Substitutions in a nanobody directed at an Alcaligenaceae tetratricopeptide repeat protein

The target is a tetratrico peptide repeat group 5 domain-containing protein from Alcaligenaceae.

Target sequence: MACDVLRVLAYAQLQNNQPGNALTLLTALGYLDGLDVRSRAMKALAQLRGGAPADALATLQEGTDKGEDMPLFNLIRAQAYMKQGQTTLARAAMQRFVSTRDRAPNLSPKR

Starting nanobody, numbered sequentially along the chain: EVQLVESGGGLVQAGGSLRLSCVASGISGTENVAAWYRQPPGNERDWVATIFSHYFHLADSVKGRFTVSRDNAKNTLYLQMNSLEPEDTATYYCWDYRLFIWGQGTLVTVSS

Folding the sequences together gives this model.
């Protein structure tokens, strides 16, 4: 309902290169309904795109601590590590992304 | 508005080659972290390749036949497809992992 609208709007904001708006929406979603694994990935991506790679890594770690996992976590980690100049960690994360990927990435609130 | 535009598709005989291009309009983000996917008729999109900085990953089904490259001066991502087989027939899409957007797709048809 309202939470589904927040997910759709946040995704659209990321697609329109508006990570600040996406982060605001996903923060609201977190308070209202909590973040599922896809919404957590969107939040981390918004943080990364907004210039906060450390925050992105922390957001993903919170999910991992709860047993959440999806291939996109490692893709976002790779990008965050690269922004921090941690090339060895970035390569390792990318290798994990490739080894666990079996479908197109899907953050879209599709059918 | 940010868009990805694929081109270079067409009809080719088995064993032939094609080079696909993906150009981002409105932003130059695809060269850093991007991917190629393909959607065979009546099937889901399948991953083909990922580019991350200087690091490339290819799906097992296309290793040795496909390569990826980029031209930073042209803001263009390429997929070189050699030794094409009929099972490579699909609409090919580029995907930007930073913006989570798809291009419109370019159709590749490989005839036997």
């Amino acid at each position: 309902m309202a939470c589904d609208v927040l997910r759709v709007l946040a995704y659209a904001q990321l697609q329109n290169n508006q990570p600040g708006n996406a982060l605001t929406l996903l923060t609201a979603l977190g308070y209202l309904d909590g973040l599922d694994v896809r919404s957590r990935a969107m939040k981390a991506l918004a943080q990364l795109r907004g210039g906060a790679p450390a925050d992105a890594l922390a957001t993903l770690q919170e999910g991992t601590d709860k047993g959440e996992d999806m291939p996109l976590f490692n893709l976002i980690r790779a990008q965050a590590y690269m922004k921090q100049g941690q090339t060895t960690l970035a390569r390792a994360a990318m290798q994990r992304f490739v080894s666990t990927r079996d479908r197109a990435p899907n953050l879209s609130p599709k059918r | 508005e940010v868009q990805l535009v694929e081109s270079g598709g067409g009809l080719v005989q088995a064993g032939g080659s094609l080079r696909l291009s993906c150009v981002a309009s409105g932003i130059s983000g695809t060269e850093n972290v991007a991917a190629w996917y393909r959607q065979p008729p009546g099937n889901e999109r399948d991953w083909v390749a990922t580019i991350f900085s200087h690091y490339f990953h290819l799906a097992d089904s296309v290793k040795g036949r496909f390569t990826v490259s980029r031209d930073n001066a042209k803001n263009t991502l390429y997929l070189q497809m050699n030794s094409l087989e009929p099972e490579d027939t699909a609409t090919y899409y580029c995907w930007d992992y930073r913006l989570f957007i798809w291009g419109q797709g370019t159709l590749v048809t490989v005839s036997s």

All structures and binding effects described here are model predictions, not experimental findings.

Glu31Asp in CDR1 seems to leave predicted affinity intact. Neither acidic side chain makes a lasting contact with the target, which may be why shortening it matters little. The starting design remains the parent, on which each variant is built until one improves on it.

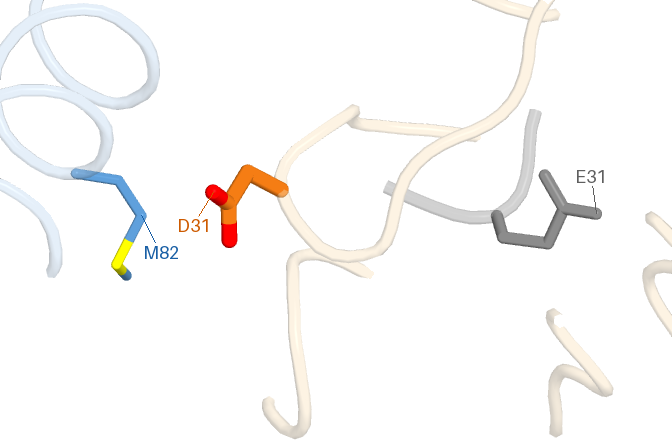
Glu31Asp near target Met82, with the old binder laid onto the new pose, the old side chain gray, the new one orange and target residues blue. In every panel, a dashed line is a polar contact in that particular model; the text counts only contacts that most of the models share.

The Phe52Lys change in CDR2 hurts predicted binding. The parent's ring lies against target Ala78, Gln79, Met82, Ala90 and Met94, whereas the variant cannot be placed reliably. A charge is probably costly on this largely nonpolar helical surface.

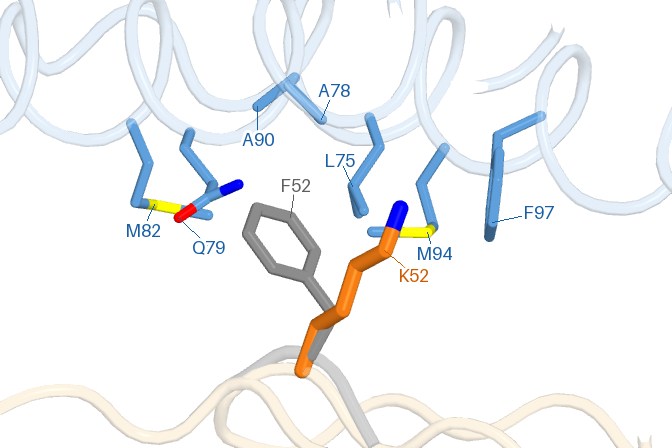
Phe52Lys laid onto the parent's pose, with target Ala78, Gln79, Met82, Ala90 and Met94.

With Phe52Tyr, computed binding deteriorates relative to the parent, and the binding mode becomes uncertain. Tyrosine adds only a hydroxyl, which suggests that the patch around target Met82 and Met94 lacks room or a polar partner for it.

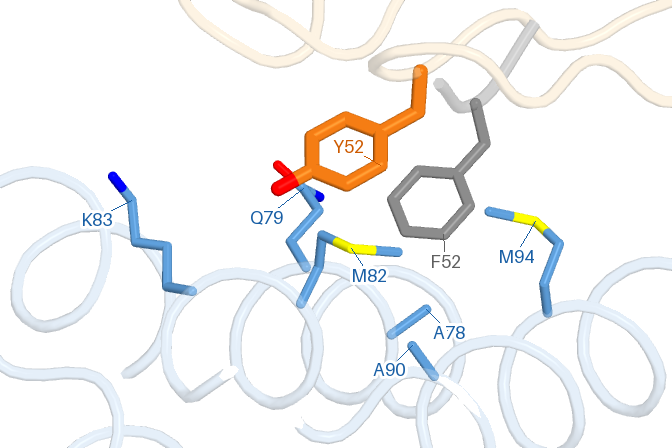
Phe52Tyr with target Ala78, Gln79, Met82, Ala90 and Met94.

Together, Val33Ser, Phe52Tyr, Tyr97Lys and Leu99Met appear to diminish predicted affinity, and no dependable complex emerges. In the parent, binder Val33 meets target Leu75 and Gln79, while binder Tyr97 in CDR3 meets target Leu75, Phe97 and Pro105. Both become more polar, but Phe52Tyr is already unfavorable alone, so their share of the loss is unknown.

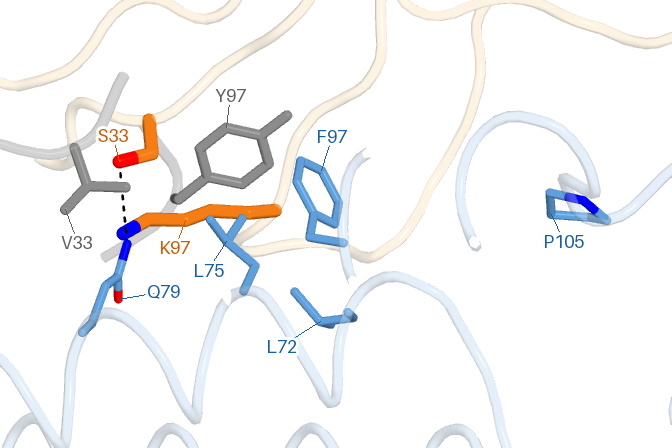
Tyr97Lys and Val33Ser with target Leu72, Leu75, Gln79, Phe97 and Pro105.

The Leu99Asn change in CDR3 is predicted to hurt binding. The leucine rests against Asn17 in a target loop, and with asparagine the nanobody's position is unresolved. That modest contact with a polar residue does not readily explain the result.

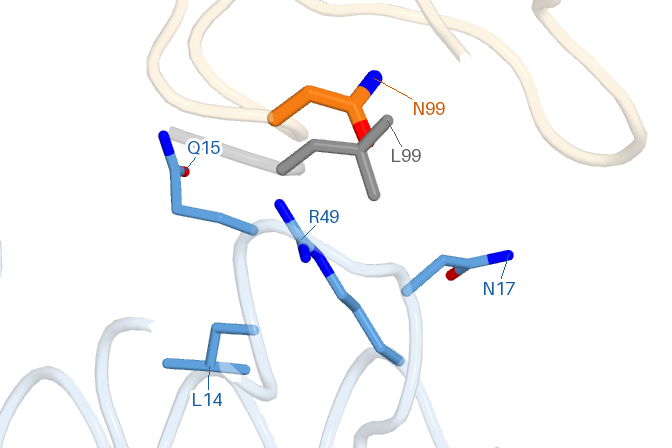
Leu99Asn with target Leu14, Gln15, Asn17 and Arg49.

For Phe52Gly, modelled binding is weaker than the parent's, with no trustworthy placement. Glycine removes the side chain that covers target Ala78, Met82, Ala90 and Met94. Taken with the lysine and tyrosine variants, this suggests that the site needs filling with something nonpolar.

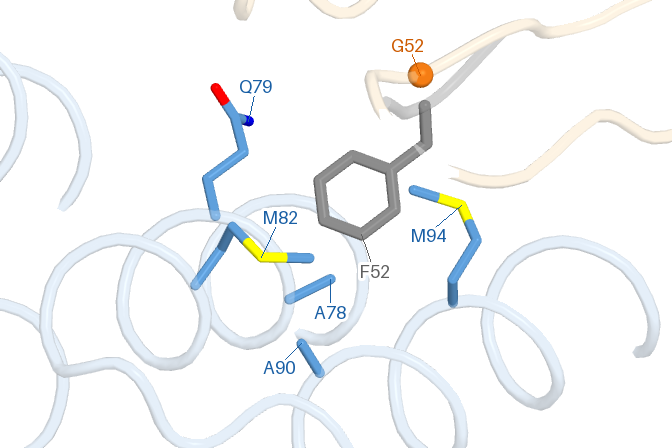
Phe52Gly laid onto the parent's pose, with target Ala78, Gln79, Met82, Ala90 and Met94.

Phe100Met in CDR3 seems to leave computed affinity about the same. Methionine keeps the backbone hydrogen bond to target Gln15 and the contacts with Leu45 and Leu107, but loses Leu72. A flexible hydrophobic chain apparently substitutes adequately in this parent, and phenylalanine is retained.

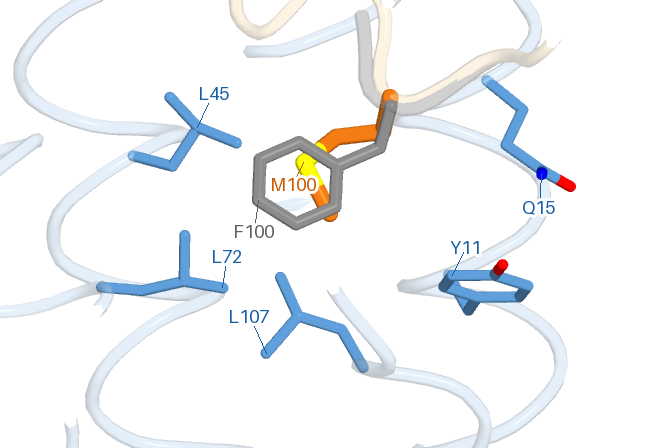
Phe100Met with target Tyr11, Gln15, Leu45, Leu72 and Leu107.

The Tyr97Lys change, made alone, hurts predicted binding and leaves the complex poorly defined. The tyrosine lies among target Leu75, Phe97 and Pro105, none of which can offset a positive charge. The cost of burying the lysine's amino group is a likely cause.

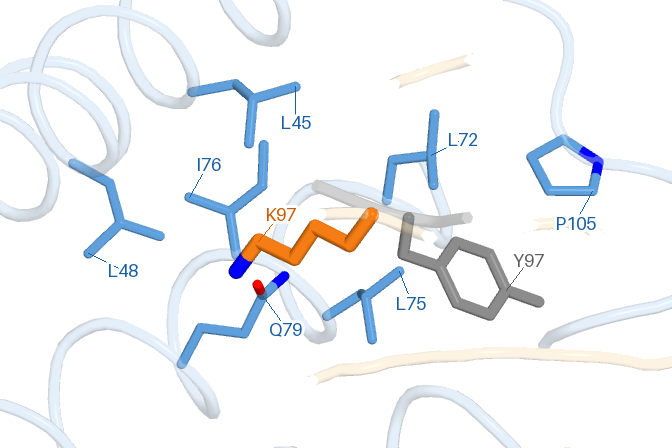
Tyr97Lys laid onto the parent's pose, with target Leu45, Leu72, Leu75, Ile76, Gln79 and Pro105.

With Tyr55Lys in CDR2, binding is expected to deteriorate, and the variant has no reliable orientation. The parent's ring lies against target Arg91. Aromatic rings pair well with arginine, whereas lysine would bring a like charge, so repulsion may contribute.

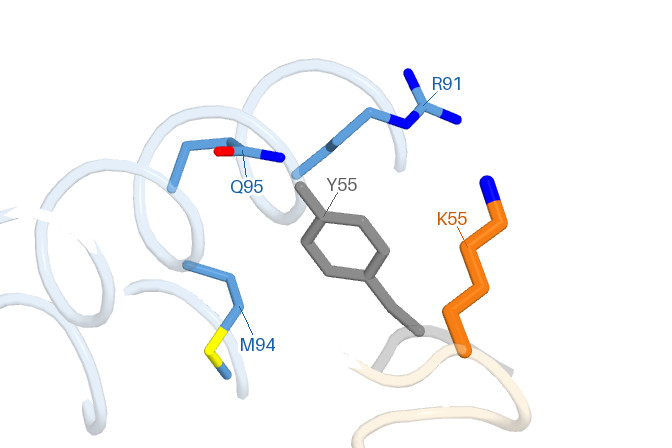
Tyr55Lys with target Arg91, Met94 and Gln95.

The combination of Phe52Gly, His57Tyr, Tyr97Lys and Leu99Ile seems to diminish modelled affinity, again without a well-defined complex. It includes two substitutions that are unfavorable individually. Little can therefore be inferred about replacing binder His57, which touches target Val98, or binder Leu99, next to target Asn17.

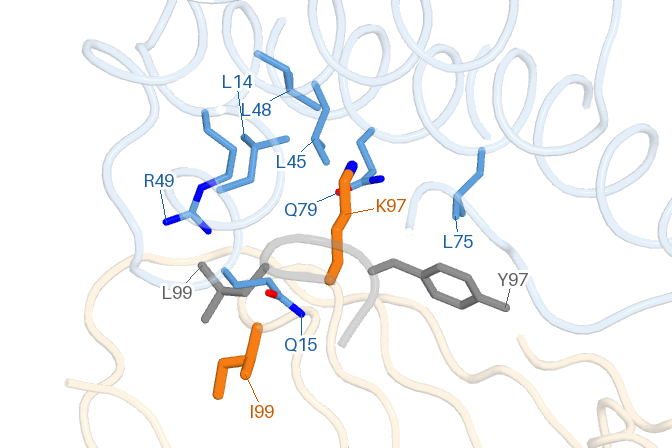
Tyr97Lys and Leu99Ile laid onto the parent's pose, with target Leu14, Gln15, Leu45, Arg49, Leu75 and Gln79.

The His57Phe change in CDR2 greatly helps predicted binding. Histidine reaches only target Val98, while phenylalanine also reaches Met94 and Gln95 on the same helix. A slightly larger ring without polar nitrogens plausibly covers the methionine and valine better. This variant becomes the parent.

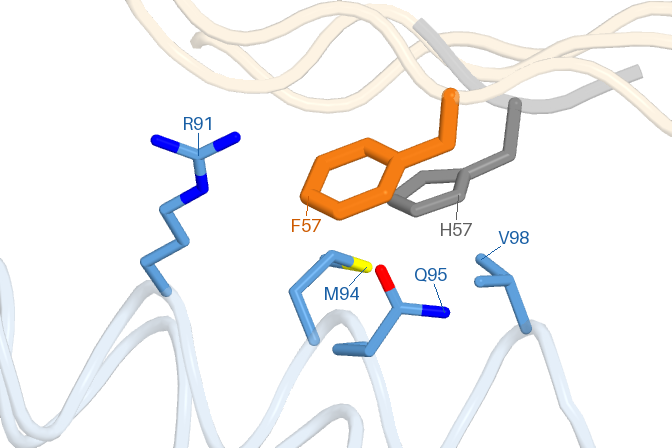
His57Phe with target Arg91, Met94, Gln95 and Val98.

With Phe52Leu, Tyr97Leu, Arg98Met and Leu99Tyr together, computed binding improves greatly. Binder Leu52 keeps target Ala78, Met82 and Ala90, although it gives up Gln79 and Met94. In this parent, binder Tyr97 touches target Leu75, and both it and binder Arg98 form backbone hydrogen bonds to target Arg49. Those bonds disappear, but binder Leu97 nestles among target Leu45, Leu75, Ile76 and Gln79, and binder Met98 extends along target Leu48, Arg49, Gln79 and Lys83. Binder Tyr99 lies against target Arg49, which the leucine only grazed, and binder Val33 gains a backbone hydrogen bond to target Gln79.

Broader hydrophobic contact and the removal of a positive charge beside target Arg49 could both contribute, although no substitution can be credited separately. All four are carried forward in the new parent.

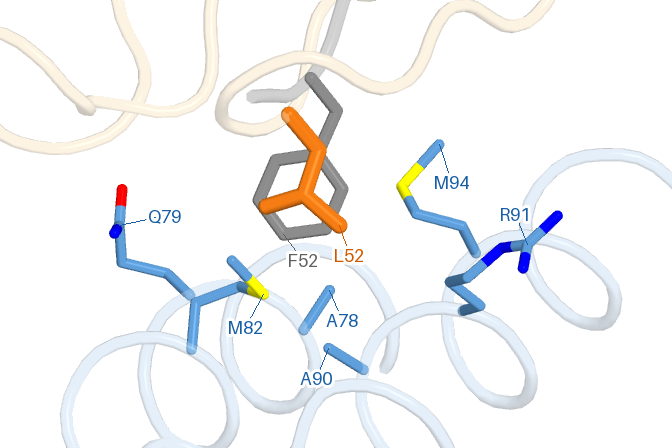
Phe52Leu with target Ala78, Gln79, Met82, Ala90, Arg91 and Met94.

Val33Leu, Tyr55Leu, Met98Leu and Phe100Met jointly appear to diminish predicted affinity sharply. The nanobody adopts a different binding mode. Binder residue 33 moves from target Gln79 to Leu45, and residue 55 from Thr87 and Arg91 to Gln79. Binder residue 98 now meets target Tyr11, Arg38 and Met42, and residue 100 meets Met70 and Pro71. All the new side chains are hydrophobic, so shape seems to matter as well as polarity, but the responsible substitution is not identified.

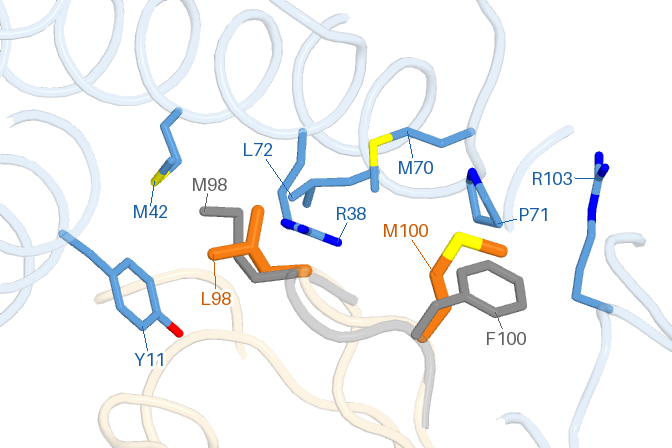
Phe100Met and Met98Leu, with the old binder laid onto the new pose, near target Tyr11, Arg38, Met42, Met70 and Pro71.

The combined Thr50Ile, Tyr55Thr, Phe57Leu and Tyr99Lys change severely hurts modelled binding, and the variant cannot be positioned with confidence. It removes the rings that meet target Arg91, Val98 and Arg49, and enlarges the binder residue at 50, beside target Met94. Lost aromatic surface and a lysine near target Arg49 are both plausible causes.

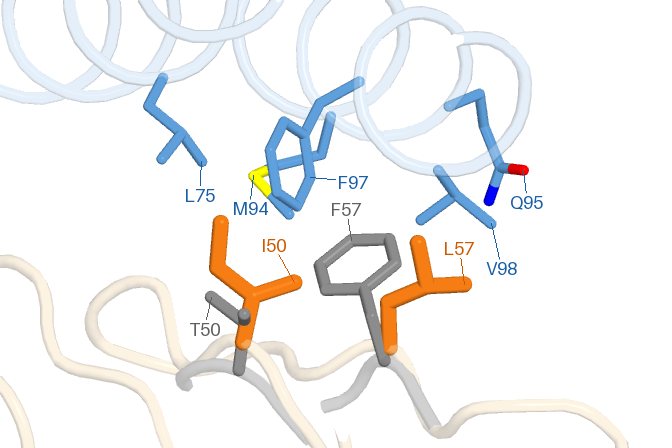
Phe57Leu and Thr50Ile laid onto the parent's pose, with target Leu75, Met94, Gln95, Phe97 and Val98.

With Leu97Thr, predicted binding deteriorates markedly. Threonine still touches target Leu75 and Gln79 but no longer reaches Leu45 or Ile76. Nearby, binder Trp95 loses target Leu72 and binder Met98 loses target Lys83, and small gains elsewhere do not appear to compensate. The shorter, polar side chain probably leaves a hydrophobic pocket underfilled.

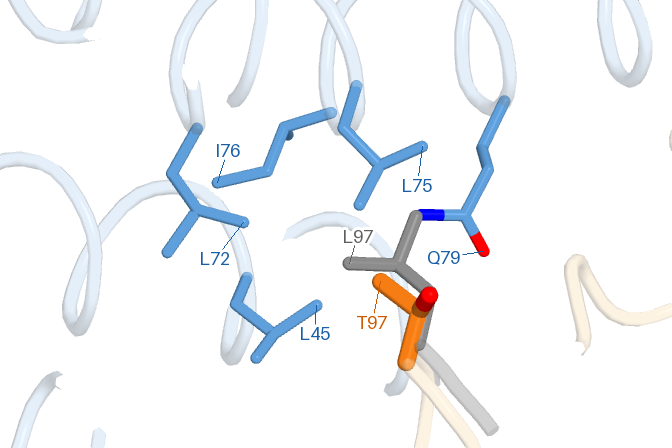
Leu97Thr with target Leu45, Leu72, Leu75, Ile76 and Gln79.

Together, Tyr55Leu, Met98Glu, Tyr99Gly and Phe100Met seem to diminish computed affinity greatly. Binder Leu55 keeps target Thr87 and Arg91 and adds Met82. Binder Glu98 forms a hydrogen bond to target Gln79 and a backbone one to Arg49, but loses Leu48 and Lys83. Binder Gly99 makes no stable contact, and binder Met100 keeps target Leu107 while trading Leu72, Pro105 and Asn106 for Tyr11, Leu14 and Leu45. The new hydrogen bonds apparently do not offset what the group loses.

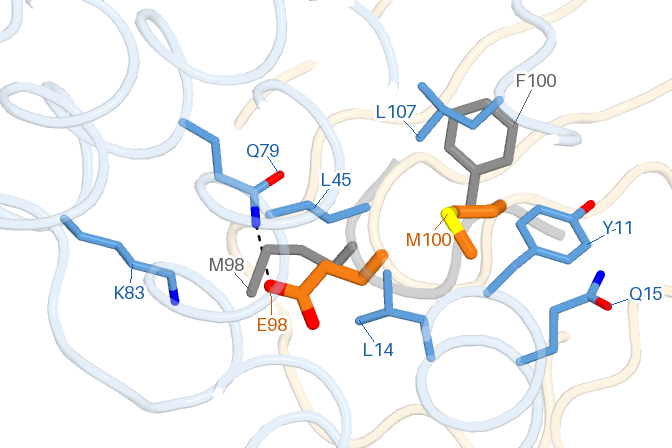
Phe100Met and Met98Glu with target Tyr11, Leu14, Gln15, Leu45, Gln79, Lys83 and Leu107.

The Asn32His change in CDR1 helps predicted binding. Both side chains only brush target Gln79, so direct contact does not explain the gain. Neighboring binder Val33 picks up target Leu75 while binder Leu52 loses target Ala90, which may reflect a small adjustment of the loops. This variant becomes the parent.

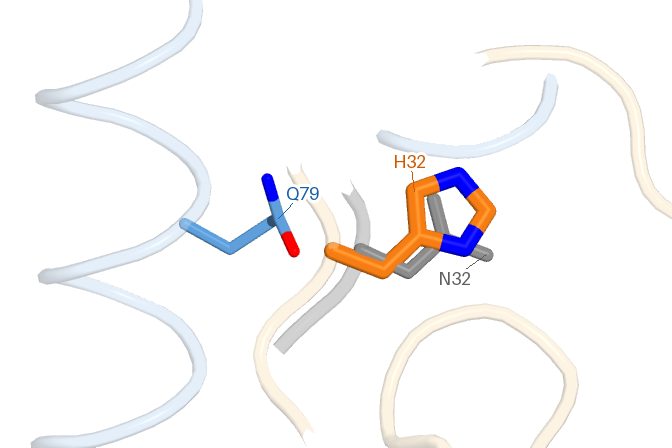
Asn32His with target Gln79.

For Leu97Lys, binding is expected to be far weaker than the parent's, and no credible placement is found. The leucine sits among target Leu45, Leu75 and Ile76. As with the earlier lysine and threonine at this position, a charged or polar group seems ill suited to these aliphatic surroundings.

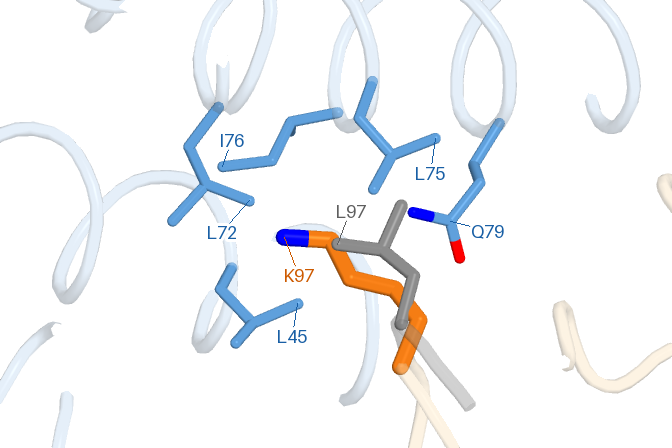
Leu97Lys with target Leu45, Leu72, Leu75, Ile76 and Gln79.

Phe100Met, made in the current parent, seems to diminish predicted affinity greatly. Methionine preserves the backbone hydrogen bond to target Gln15 and the contacts with Leu45 and Leu107, but loses Leu72, Pro105 and Asn106. Binder Val33 also loses target Leu75, while binder Glu44 gains a salt bridge to target Arg103. The same substitution is neutral in the starting design, where the ring does not reach target Pro105 or Asn106. The phenylalanine may thus matter more once it also engages this part of the loop.

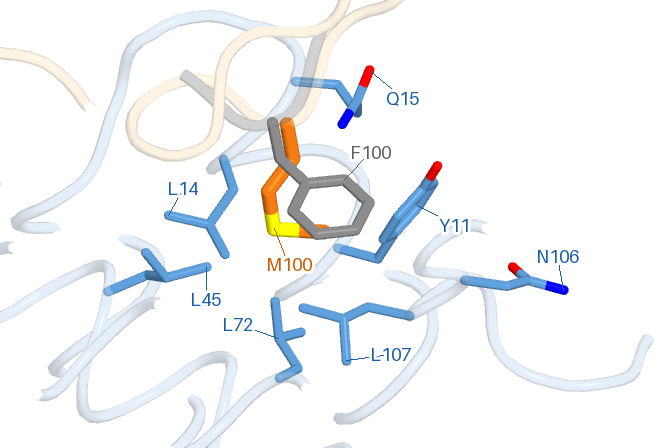
Phe100Met with target Tyr11, Leu14, Gln15, Leu45, Leu72, Asn106 and Leu107.

The best design overall is the Asn32His variant, which also carries Phe52Leu, His57Phe, Tyr97Leu, Arg98Met and Leu99Tyr. It is predicted to bind far better than the starting nanobody, with a confidently modelled interface.

Final sequence: EVQLVESGGGLVQAGGSLRLSCVASGISGTEHVAAWYRQPPGNERDWVATILSHYFFLADSVKGRFTVSRDNAKNTLYLQMNSLEPEDTATYYCWDLMYFIWGQGTLVTVSS

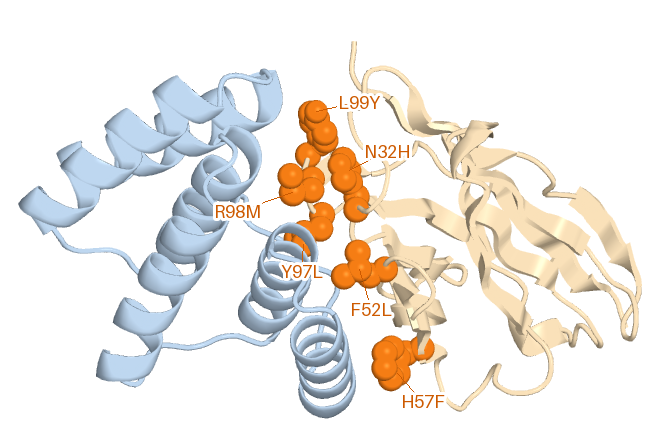
The final complex, with the target pale blue, the binder pale orange and the side chains that differ from the start as orange spheres.

For this target, the predictions favor a mainly hydrophobic binding surface built from CDR2 and CDR3. In CDR2, they favor a nonpolar side chain at 52, leucine or phenylalanine, against target Ala78 and Met82, and phenylalanine at 57 against target Met94, Gln95 and Val98. Tyrosine at 55 suits target Arg91. In CDR3, they favor leucine at 97 among target Leu45, Leu75 and Ile76, and phenylalanine at 100 between target Leu45, Leu72 and the loop from Pro105 to Leu107. Binder Met98 and Tyr99 beside target Arg49 are supported only as part of a group, and binder His32 is favored without a clear structural reason. Binder Val33 contacts target Leu75 and Gln79, and binder Tyr37, Trp47, Trp95 and Trp102 add aromatic contacts that are not tested by substitution.

The predictions disfavor lysine at binder positions 52, 55 and 97, tyrosine or glycine at 52, threonine at 97 and asparagine at 99. They also disfavor methionine at 100 once the surrounding interface has been improved.